Interviewer: The target is large ribosomal subunit protein uL24 from Chlamydiota.

Target sequence: MKLNRSRKLRQGDKVVVIAGNSKGQTGTILRIAEDRVVVQGVNLRKKHVRPTQENPKGGILEIEKSIHLSNVMACDEEGNAVKLKHKVDSKGEKQLVFTQNGKETVFRSVKKQSAS

Starting minibinder: GSREERRAALRRTLERVARRGAEAAARWLEANREEFGMSDADVEWFAMLLRRYPNRGLRAEAAAYLVDDFFEDQ

Predicted starting complex, target first:
């Protein structure tokens, strides 16, 4: 089980799907639990709701279904998959960074609001 | 209670409460989550999804979908 890769990702991270039926799609992580992830706009399930007395216009439900964490990677602003690694900045704060064409870019800080 | 009985009970009640509002559904889920094996993250996800649908009929349908999805992933 490759939990180390999944432990770098958290709610709010931008990811690209690298395998499965949603391959190539990008989005922001809405929820991570164990080995599954819900990504905004990814793996959408659409259900047409027929008109009823309670809901005379009907409508469409669009709800993300989870996908396996092994099917996603962090991505840059253009949707290209990147490999994250830890780095400590000059203040001693942990960062997640990635390298593209010899250039290192900060993905985000690792620090959480209520540090423990 | 069998898995199917827990699923049916959750769906029936959550549909009803979700018609009243997403926050009413969230509060009910918080109070009852252990009975259905739901984590805090599961409750938060349900609440987020239900808030997408201000129409009470659509919100109830979303609730039913979420229950089915939750039990498929168990």
């Amino acid at each position: 089980m490759k939990l180390n890769r999944s432990r770098k990702l958290r709610q709010g991270d931008k990811v690209v799907v690298i395998a499965g039926n949603s391959k190539g799609q990008t989005g922001t992580i809405l929820r991570i639990a164990e080995d599954r992830v819900v990504v905004q706009g990814v793996n959408l399930r659409k259900k047409h709701v027929r008109p009823t007395q309670e809901n005379p216009k009907g409508g469409i439900l669009e709800i993300e279904k989870s996908i396996h964490l092994s099917n996603v990677m962090a991505c840059d602003e253009e949707g290209n998959a990147v490999k994250l690694k830890h780095k400590v900045d000059s203040k001693g704060e942990k960062q997640l960074v990635f390298t593209q064409n010899g250039k290192e870019t900060v993905f985000r800080s690792v620090k959480k609001q209520s540090a423990s | 209670g069998s898995r199917e009985e827990r699923r049916a009970a959750l769906r029936r009640t959550l549909e009803r409460v979700a018609r009243r509002g997403a926050e009413a559904a969230a509060r009910w889920l918080e109070a009852n989550r252990e009975e259905f094996g739901m984590s805090d993250a599961d409750v938060e996800w349900f609440a987020m999804l239900l808030r997408r649908y201000p129409n009470r009929g659509l919100r109830a349908e979303a609730a039913a979908y979420l229950v089915d999805d939750f039990f498929e992933d168990q």

Designer: All structures and outcomes here are computed predictions, not measurements.

Interviewer: The first candidate changes the binder's Tyr53 to His and Arg56 to Tyr. How does it fare?

Designer: It is predicted to be deleterious, so the starting design remains the current lead. In the loop, His53 keeps tyrosine's contacts with target Leu61 and the Glu62 backbone. On helix 4, uncharged Tyr56 cannot replace arginine's salt bridge to target Glu54. Bridges from binder Arg19 and Glu61 also disappear, so lost charge pairing may contribute.

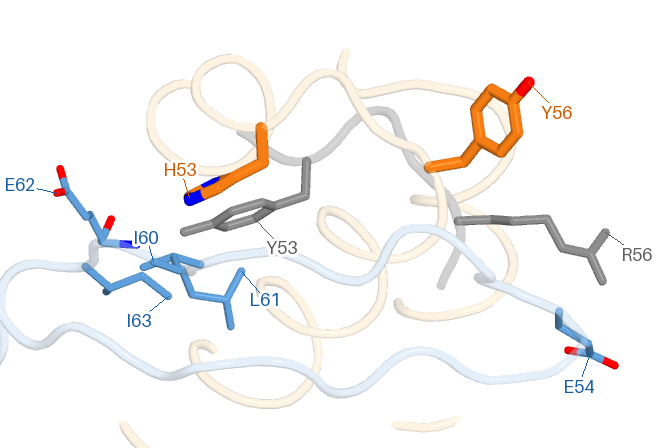
Tyr53 to His and Arg56 to Tyr near target Glu54, Leu61 and Glu62, with old side chains gray, new ones orange and target residues blue. These views use one predicted model apiece and draw its polar contacts as dashes; only those that persist from model to model count as bonds in the text.

Interviewer: What about Asp42 to Ala with Ala62 to Gly?

Designer: The prediction is deleterious. Position 42, on helix 3, loses its salt bridge to target Arg31, while glycine on helix 4 lacks the methyl group that rested against target Leu61. Binder Leu49 also slips off target Ile63. Either edit could be responsible.

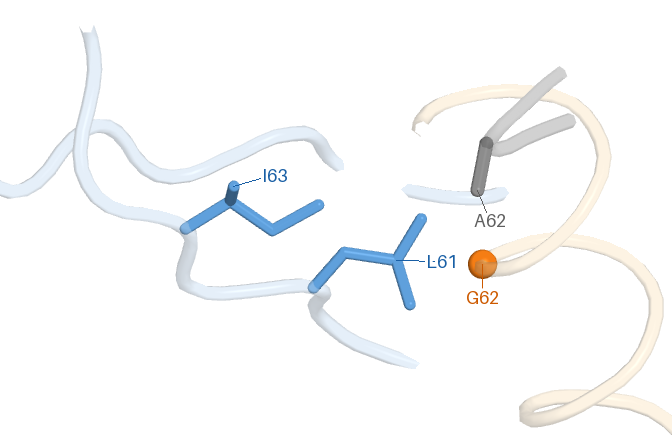
Ala62 to Gly beside target Leu61 and Ile63.

Interviewer: And Arg19 to Val with Glu44 to Arg?

Designer: This pair comes out neutral in prediction and is not kept. Valine on helix 1 gives up the salt bridge to target Glu54, suggesting that bridge is dispensable. Position 44, on helix 3, only grazes target Gln11 with either charge.

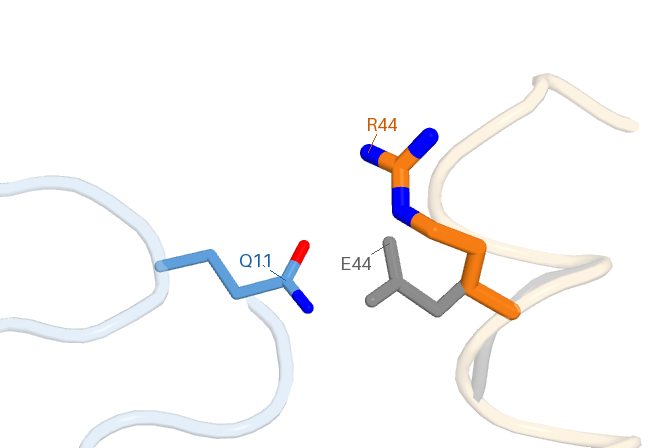
Glu44 to Arg near target Gln11, with the old binder laid onto the new pose.

Interviewer: How do Met48 to Val and Leu49 to Val fare?

Designer: They are predicted to be strongly beneficial, and this candidate becomes the current lead. Both sit on helix 3. Val48 brushes target Leu30, as methionine did, and Val49 takes over leucine's packing against target Ile63. Binder Glu61 even loses its bridge to target Lys47, so the contacts don't explain the gain. Shorter, stiffer side chains may seat the helix better, but neither edit can take sole credit.

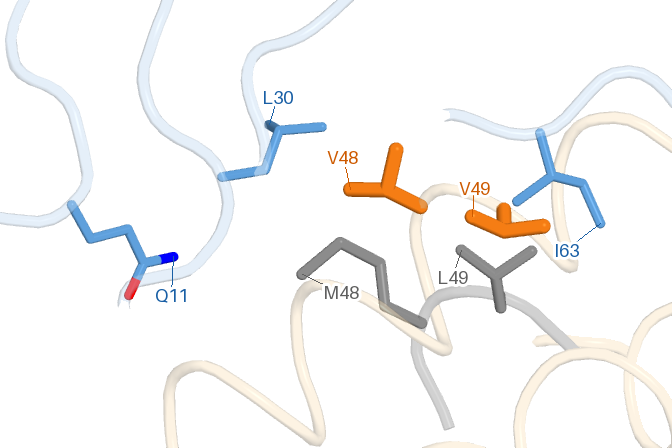
Met48 to Val and Leu49 to Val near target Gln11, Leu30 and Ile63.

Interviewer: What does Phe70 to Trp do?

Designer: It is predicted to be deleterious. Both rings, on helix 4, make only glancing contact with target Arg31, leaving the decline unexplained.

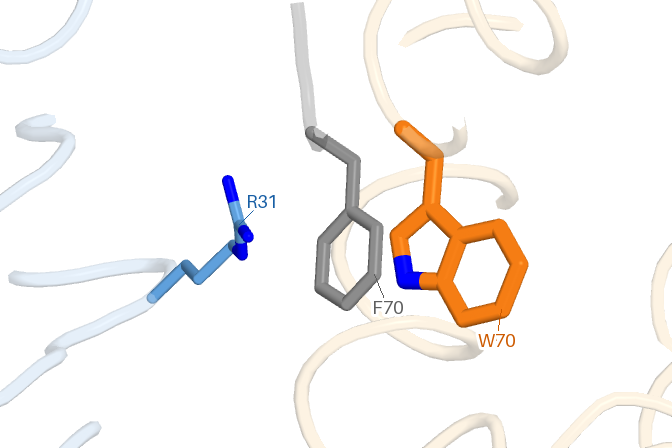
Phe70 to Trp beside target Arg31.

Interviewer: Suppose Tyr53 goes to Glu and Leu58 to Gln.

Designer: The predicted effect is strongly deleterious. Glu53 still lies against target Leu61 but loses the hydrogen bond to the target's Glu62 backbone. On helix 4, Leu58 fits against target Val49, Gly59 and Leu61, whereas glutamine merely skims them. Polar groups probably suit this greasy patch poorly.

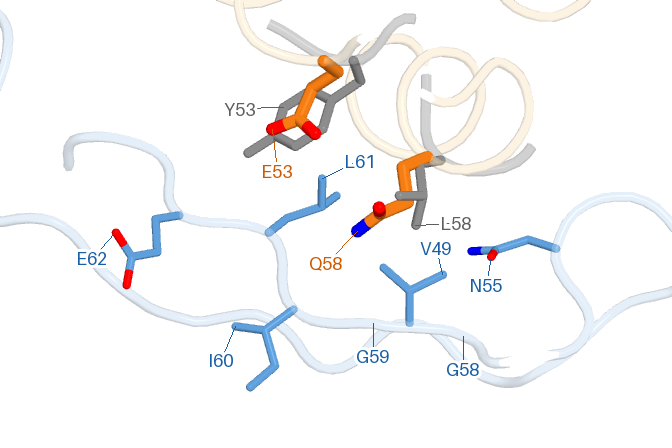
Tyr53 to Glu and Leu58 to Gln near target Val49, Gly59, Leu61 and Glu62.

Interviewer: And the binder's Val49 to Ile?

Designer: That is predicted to be neutral, so valine stays. Both pack against target Ile63, and both branch at the beta carbon, which may make them interchangeable here.

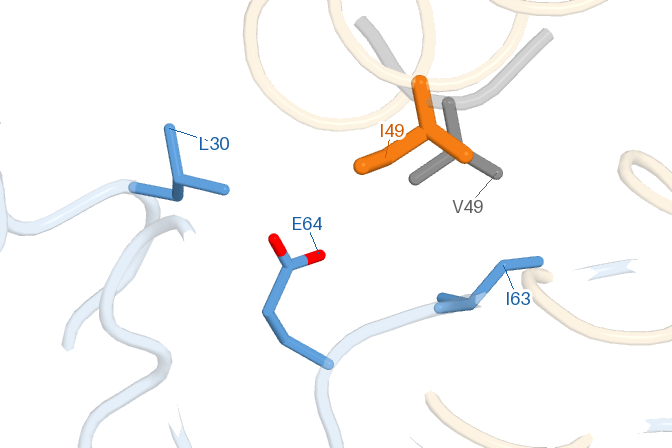
Binder Val49 to Ile near target Leu30, Ile63 and Glu64.

Interviewer: What happens with Arg52 to Met?

Designer: A strongly deleterious result is predicted. From helix 3, arginine donates a hydrogen bond to the backbone of target Glu62 and forms a salt bridge with target Glu64. Methionine is long but has neither charge nor donors, and keeps only a faint contact with Glu62. This lone edit suggests those polar links are central.

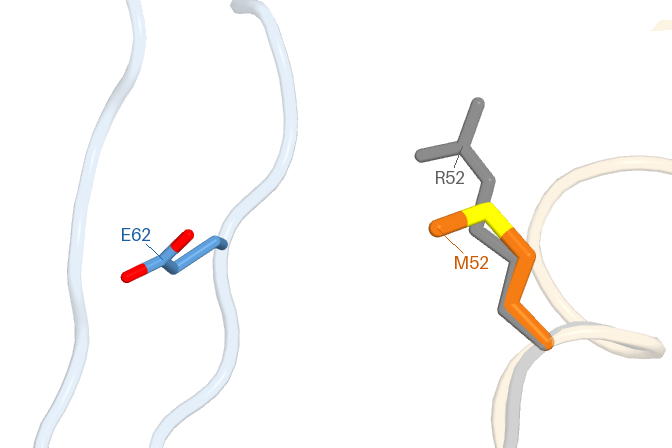
Arg52 to Met beside target Glu62, with the old binder laid onto the new pose.

Interviewer: How about Glu61 to Ile?

Designer: It is predicted to be beneficial and joins the current lead. This helix 4 glutamate, already without its salt bridge, rests on target Val49. Isoleucine covers both that residue and target Leu61, plausibly a better match for a nonpolar surface. Binder Tyr65 also gains packing against target Lys47 and Leu61, and binder Phe70 against target Arg31.

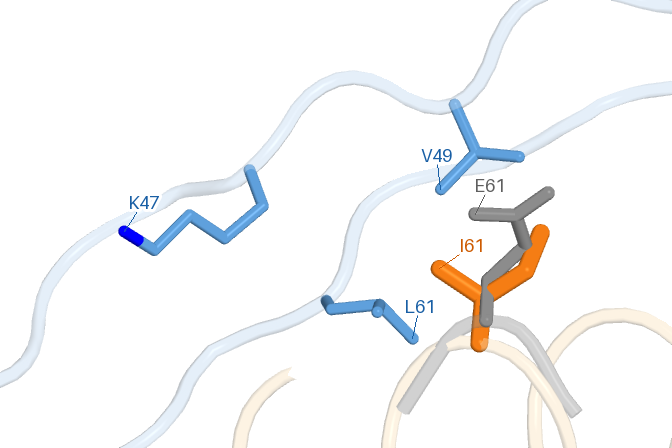
Glu61 to Ile near target Lys47, Val49 and Leu61.

Interviewer: What of Trp45 to Ala with Asp69 to Gln?

Designer: Together they are predicted to be neutral, and neither is kept. On helix 3, tryptophan covers target Leu30, Arg31 and Val38, while alanine reaches only Leu30. On helix 4, Gln69 trades a salt bridge with target Lys65 for hydrogen bonds to target Arg31 and the Glu64 backbone. Binder Asp42 loses its bridge and Tyr65 some packing. Gains may offset losses, so tryptophan is not necessarily expendable.

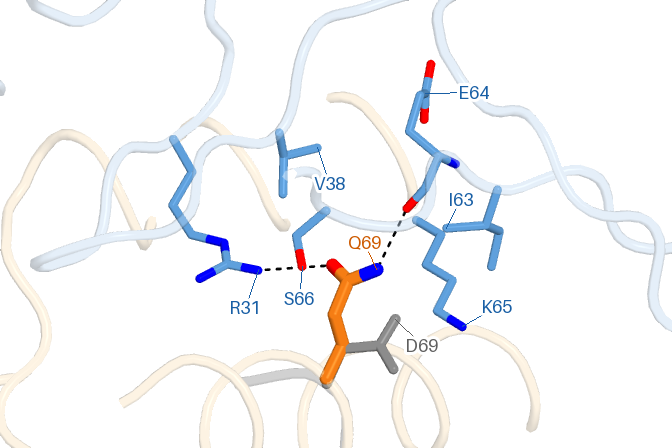
Asp69 to Gln near target Arg31, Glu64 and Lys65.

Interviewer: And Asp42 to Ser with the binder's Val49 to Leu?

Designer: That candidate is strongly deleterious in prediction. Serine cannot keep the salt bridge to target Arg31. Leucine, though larger than valine, makes only light contact around target Ile63, and binder Ile61 comes off target Leu61. This fits a preference for beta branching at 49, although the lost bridge could matter too.

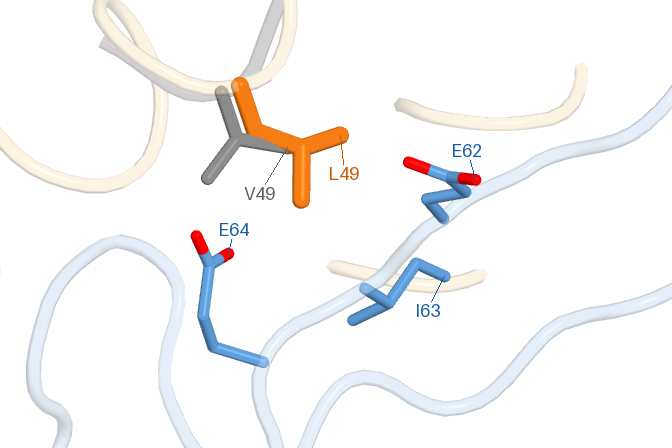
Binder Val49 to Leu near target Glu62, Ile63 and Glu64.

Interviewer: What does Gln74 to His bring?

Designer: It is predicted to be deleterious. At the binder's tail, glutamine grazes target Arg31, and histidine grazes Ala33 as well. Binder Phe70 stops packing against Arg31, a possible indirect cost.

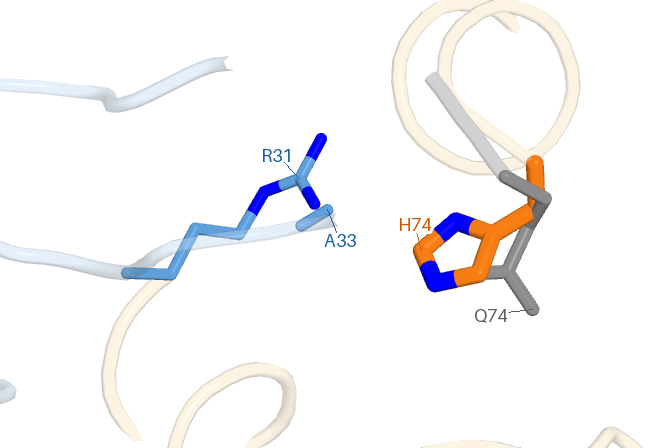
Gln74 to His near target Arg31 and Ala33.

Interviewer: And Leu58 to Tyr?

Designer: The predicted outcome is deleterious. Tyrosine keeps target Val49 and Leu61, trades Gly59 for Asn55 and Gly58, and hydrogen bonds to the Gly58 backbone. However, binder Ala62 loses its packing against target Leu61. The bulky ring may disturb neighboring contacts more than its new ones repay.

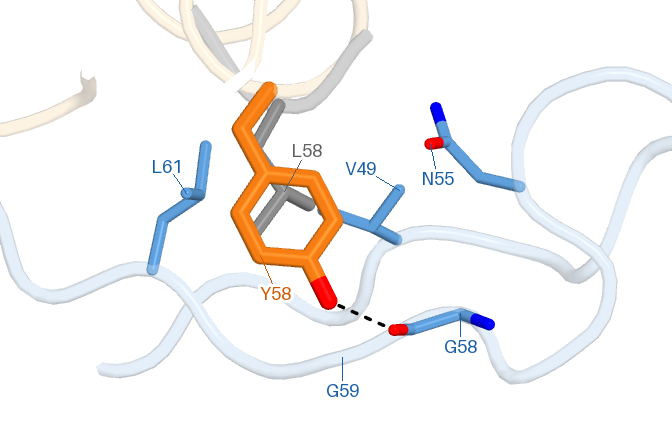
Leu58 to Tyr near target Val49, Asn55, Gly58 and Leu61.

Interviewer: How do Gly57 to Leu and Tyr65 to Lys fare?

Designer: They are predicted to be neutral and are left behind. Both lie on helix 4. Leu57 packs against target Glu54 and Asn55, where glycine offers little, and binder Ile61 gains target Lys47. The new lysine retains target Ile63 but loses tyrosine's contacts with target Lys47 and Leu61, and brings positive charge near the target's own Lys65. These effects may cancel.

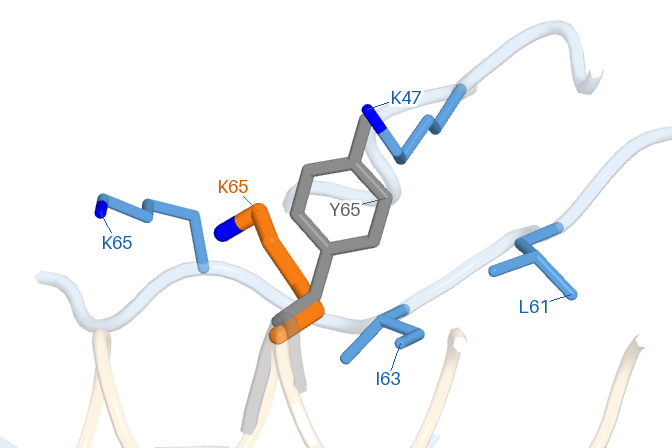
Binder Tyr65 to Lys near target Lys47, Leu61, Ile63 and Lys65.

Interviewer: What about Arg33 to Phe?

Designer: Deleterious is the prediction. Neither residue at this helix 2 position has a lasting contact with the target, so the interface offers no explanation.

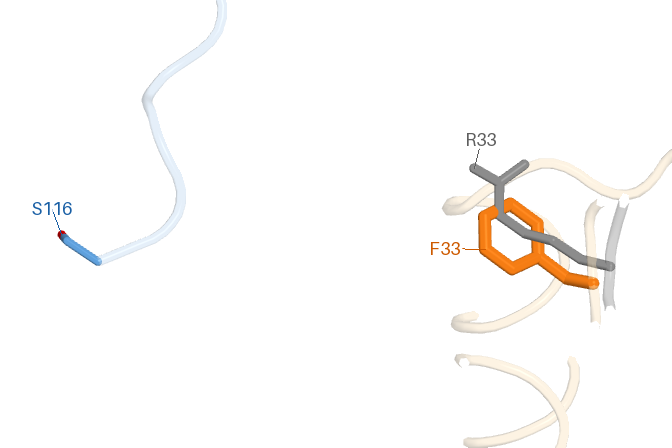
Arg33 to Phe, shown with target Ser116.

Interviewer: And Ala62 to Pro?

Designer: It is predicted to be strongly deleterious. Proline still meets target Leu61, but it lacks the backbone amide hydrogen that helices rely on. It may distort helix 4, consistent with binder Phe70 losing its packing against target Arg31.

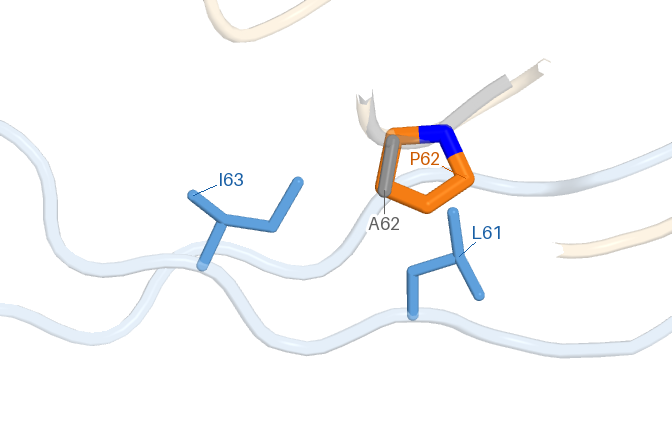
Ala62 to Pro beside target Leu61 and Ile63.

Interviewer: What happens with the binder's Val49 to Ala and Leu66 to Lys?

Designer: The pair is predicted to be strongly deleterious, with no reliable bound arrangement from which to read new contacts. Beforehand, Val49 packs against target Ile63, and Leu66 on helix 4 brushes it. Shrinking one and charging the other could undermine that nonpolar site or the binder's fold.

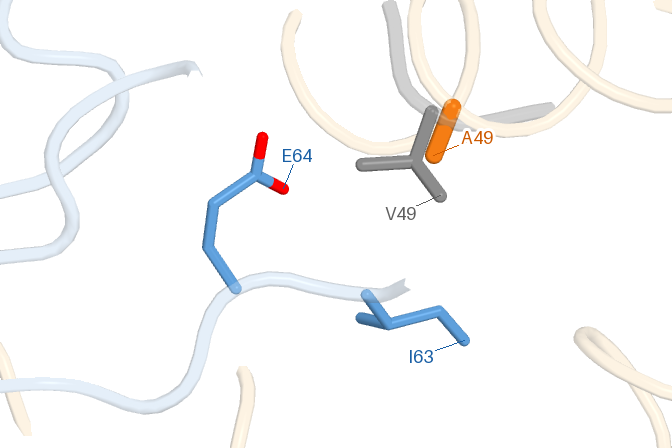
Binder Val49 to Ala near target Ile63 and Glu64, with the variant laid onto the earlier design's pose.

Interviewer: Which design comes out best overall?

Designer: The one carrying Met48 to Val, Leu49 to Val and Glu61 to Ile. It is predicted to bind far better than the start, with a confidently modelled interface.

Final sequence: GSREERRAALRRTLERVARRGAEAAARWLEANREEFGMSDADVEWFAVVLRRYPNRGLRAIAAAYLVDDFFEDQ

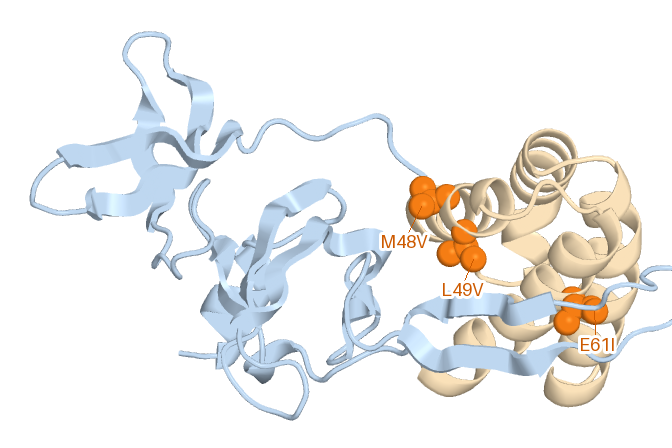
The final complex, with the target pale blue, the binder pale orange and side chains differing from the start as orange spheres.

Interviewer: So what does this target want from a binder?

Designer: The predictions favor compact nonpolar side chains over the target's strand residues Val49, Leu61 and Ile63. On the binder, that means leucine at 58, isoleucine at 61, alanine at 62 and valine or isoleucine at 49, with Val48 alongside against target Leu30.

They also favor Arg52, which links to the target's Glu62 backbone and Glu64. Keeping Tyr53 and Asp42 looks prudent, though neither is changed alone. Binder Trp45 and Tyr65 supply broad packing, but their replacement is tolerated alongside other edits.

The predictions argue against removing arginine's polar head at 52, putting proline at 62, or making 58 polar or bulky. Extra contacts are not enough if they unsettle the packing already in place.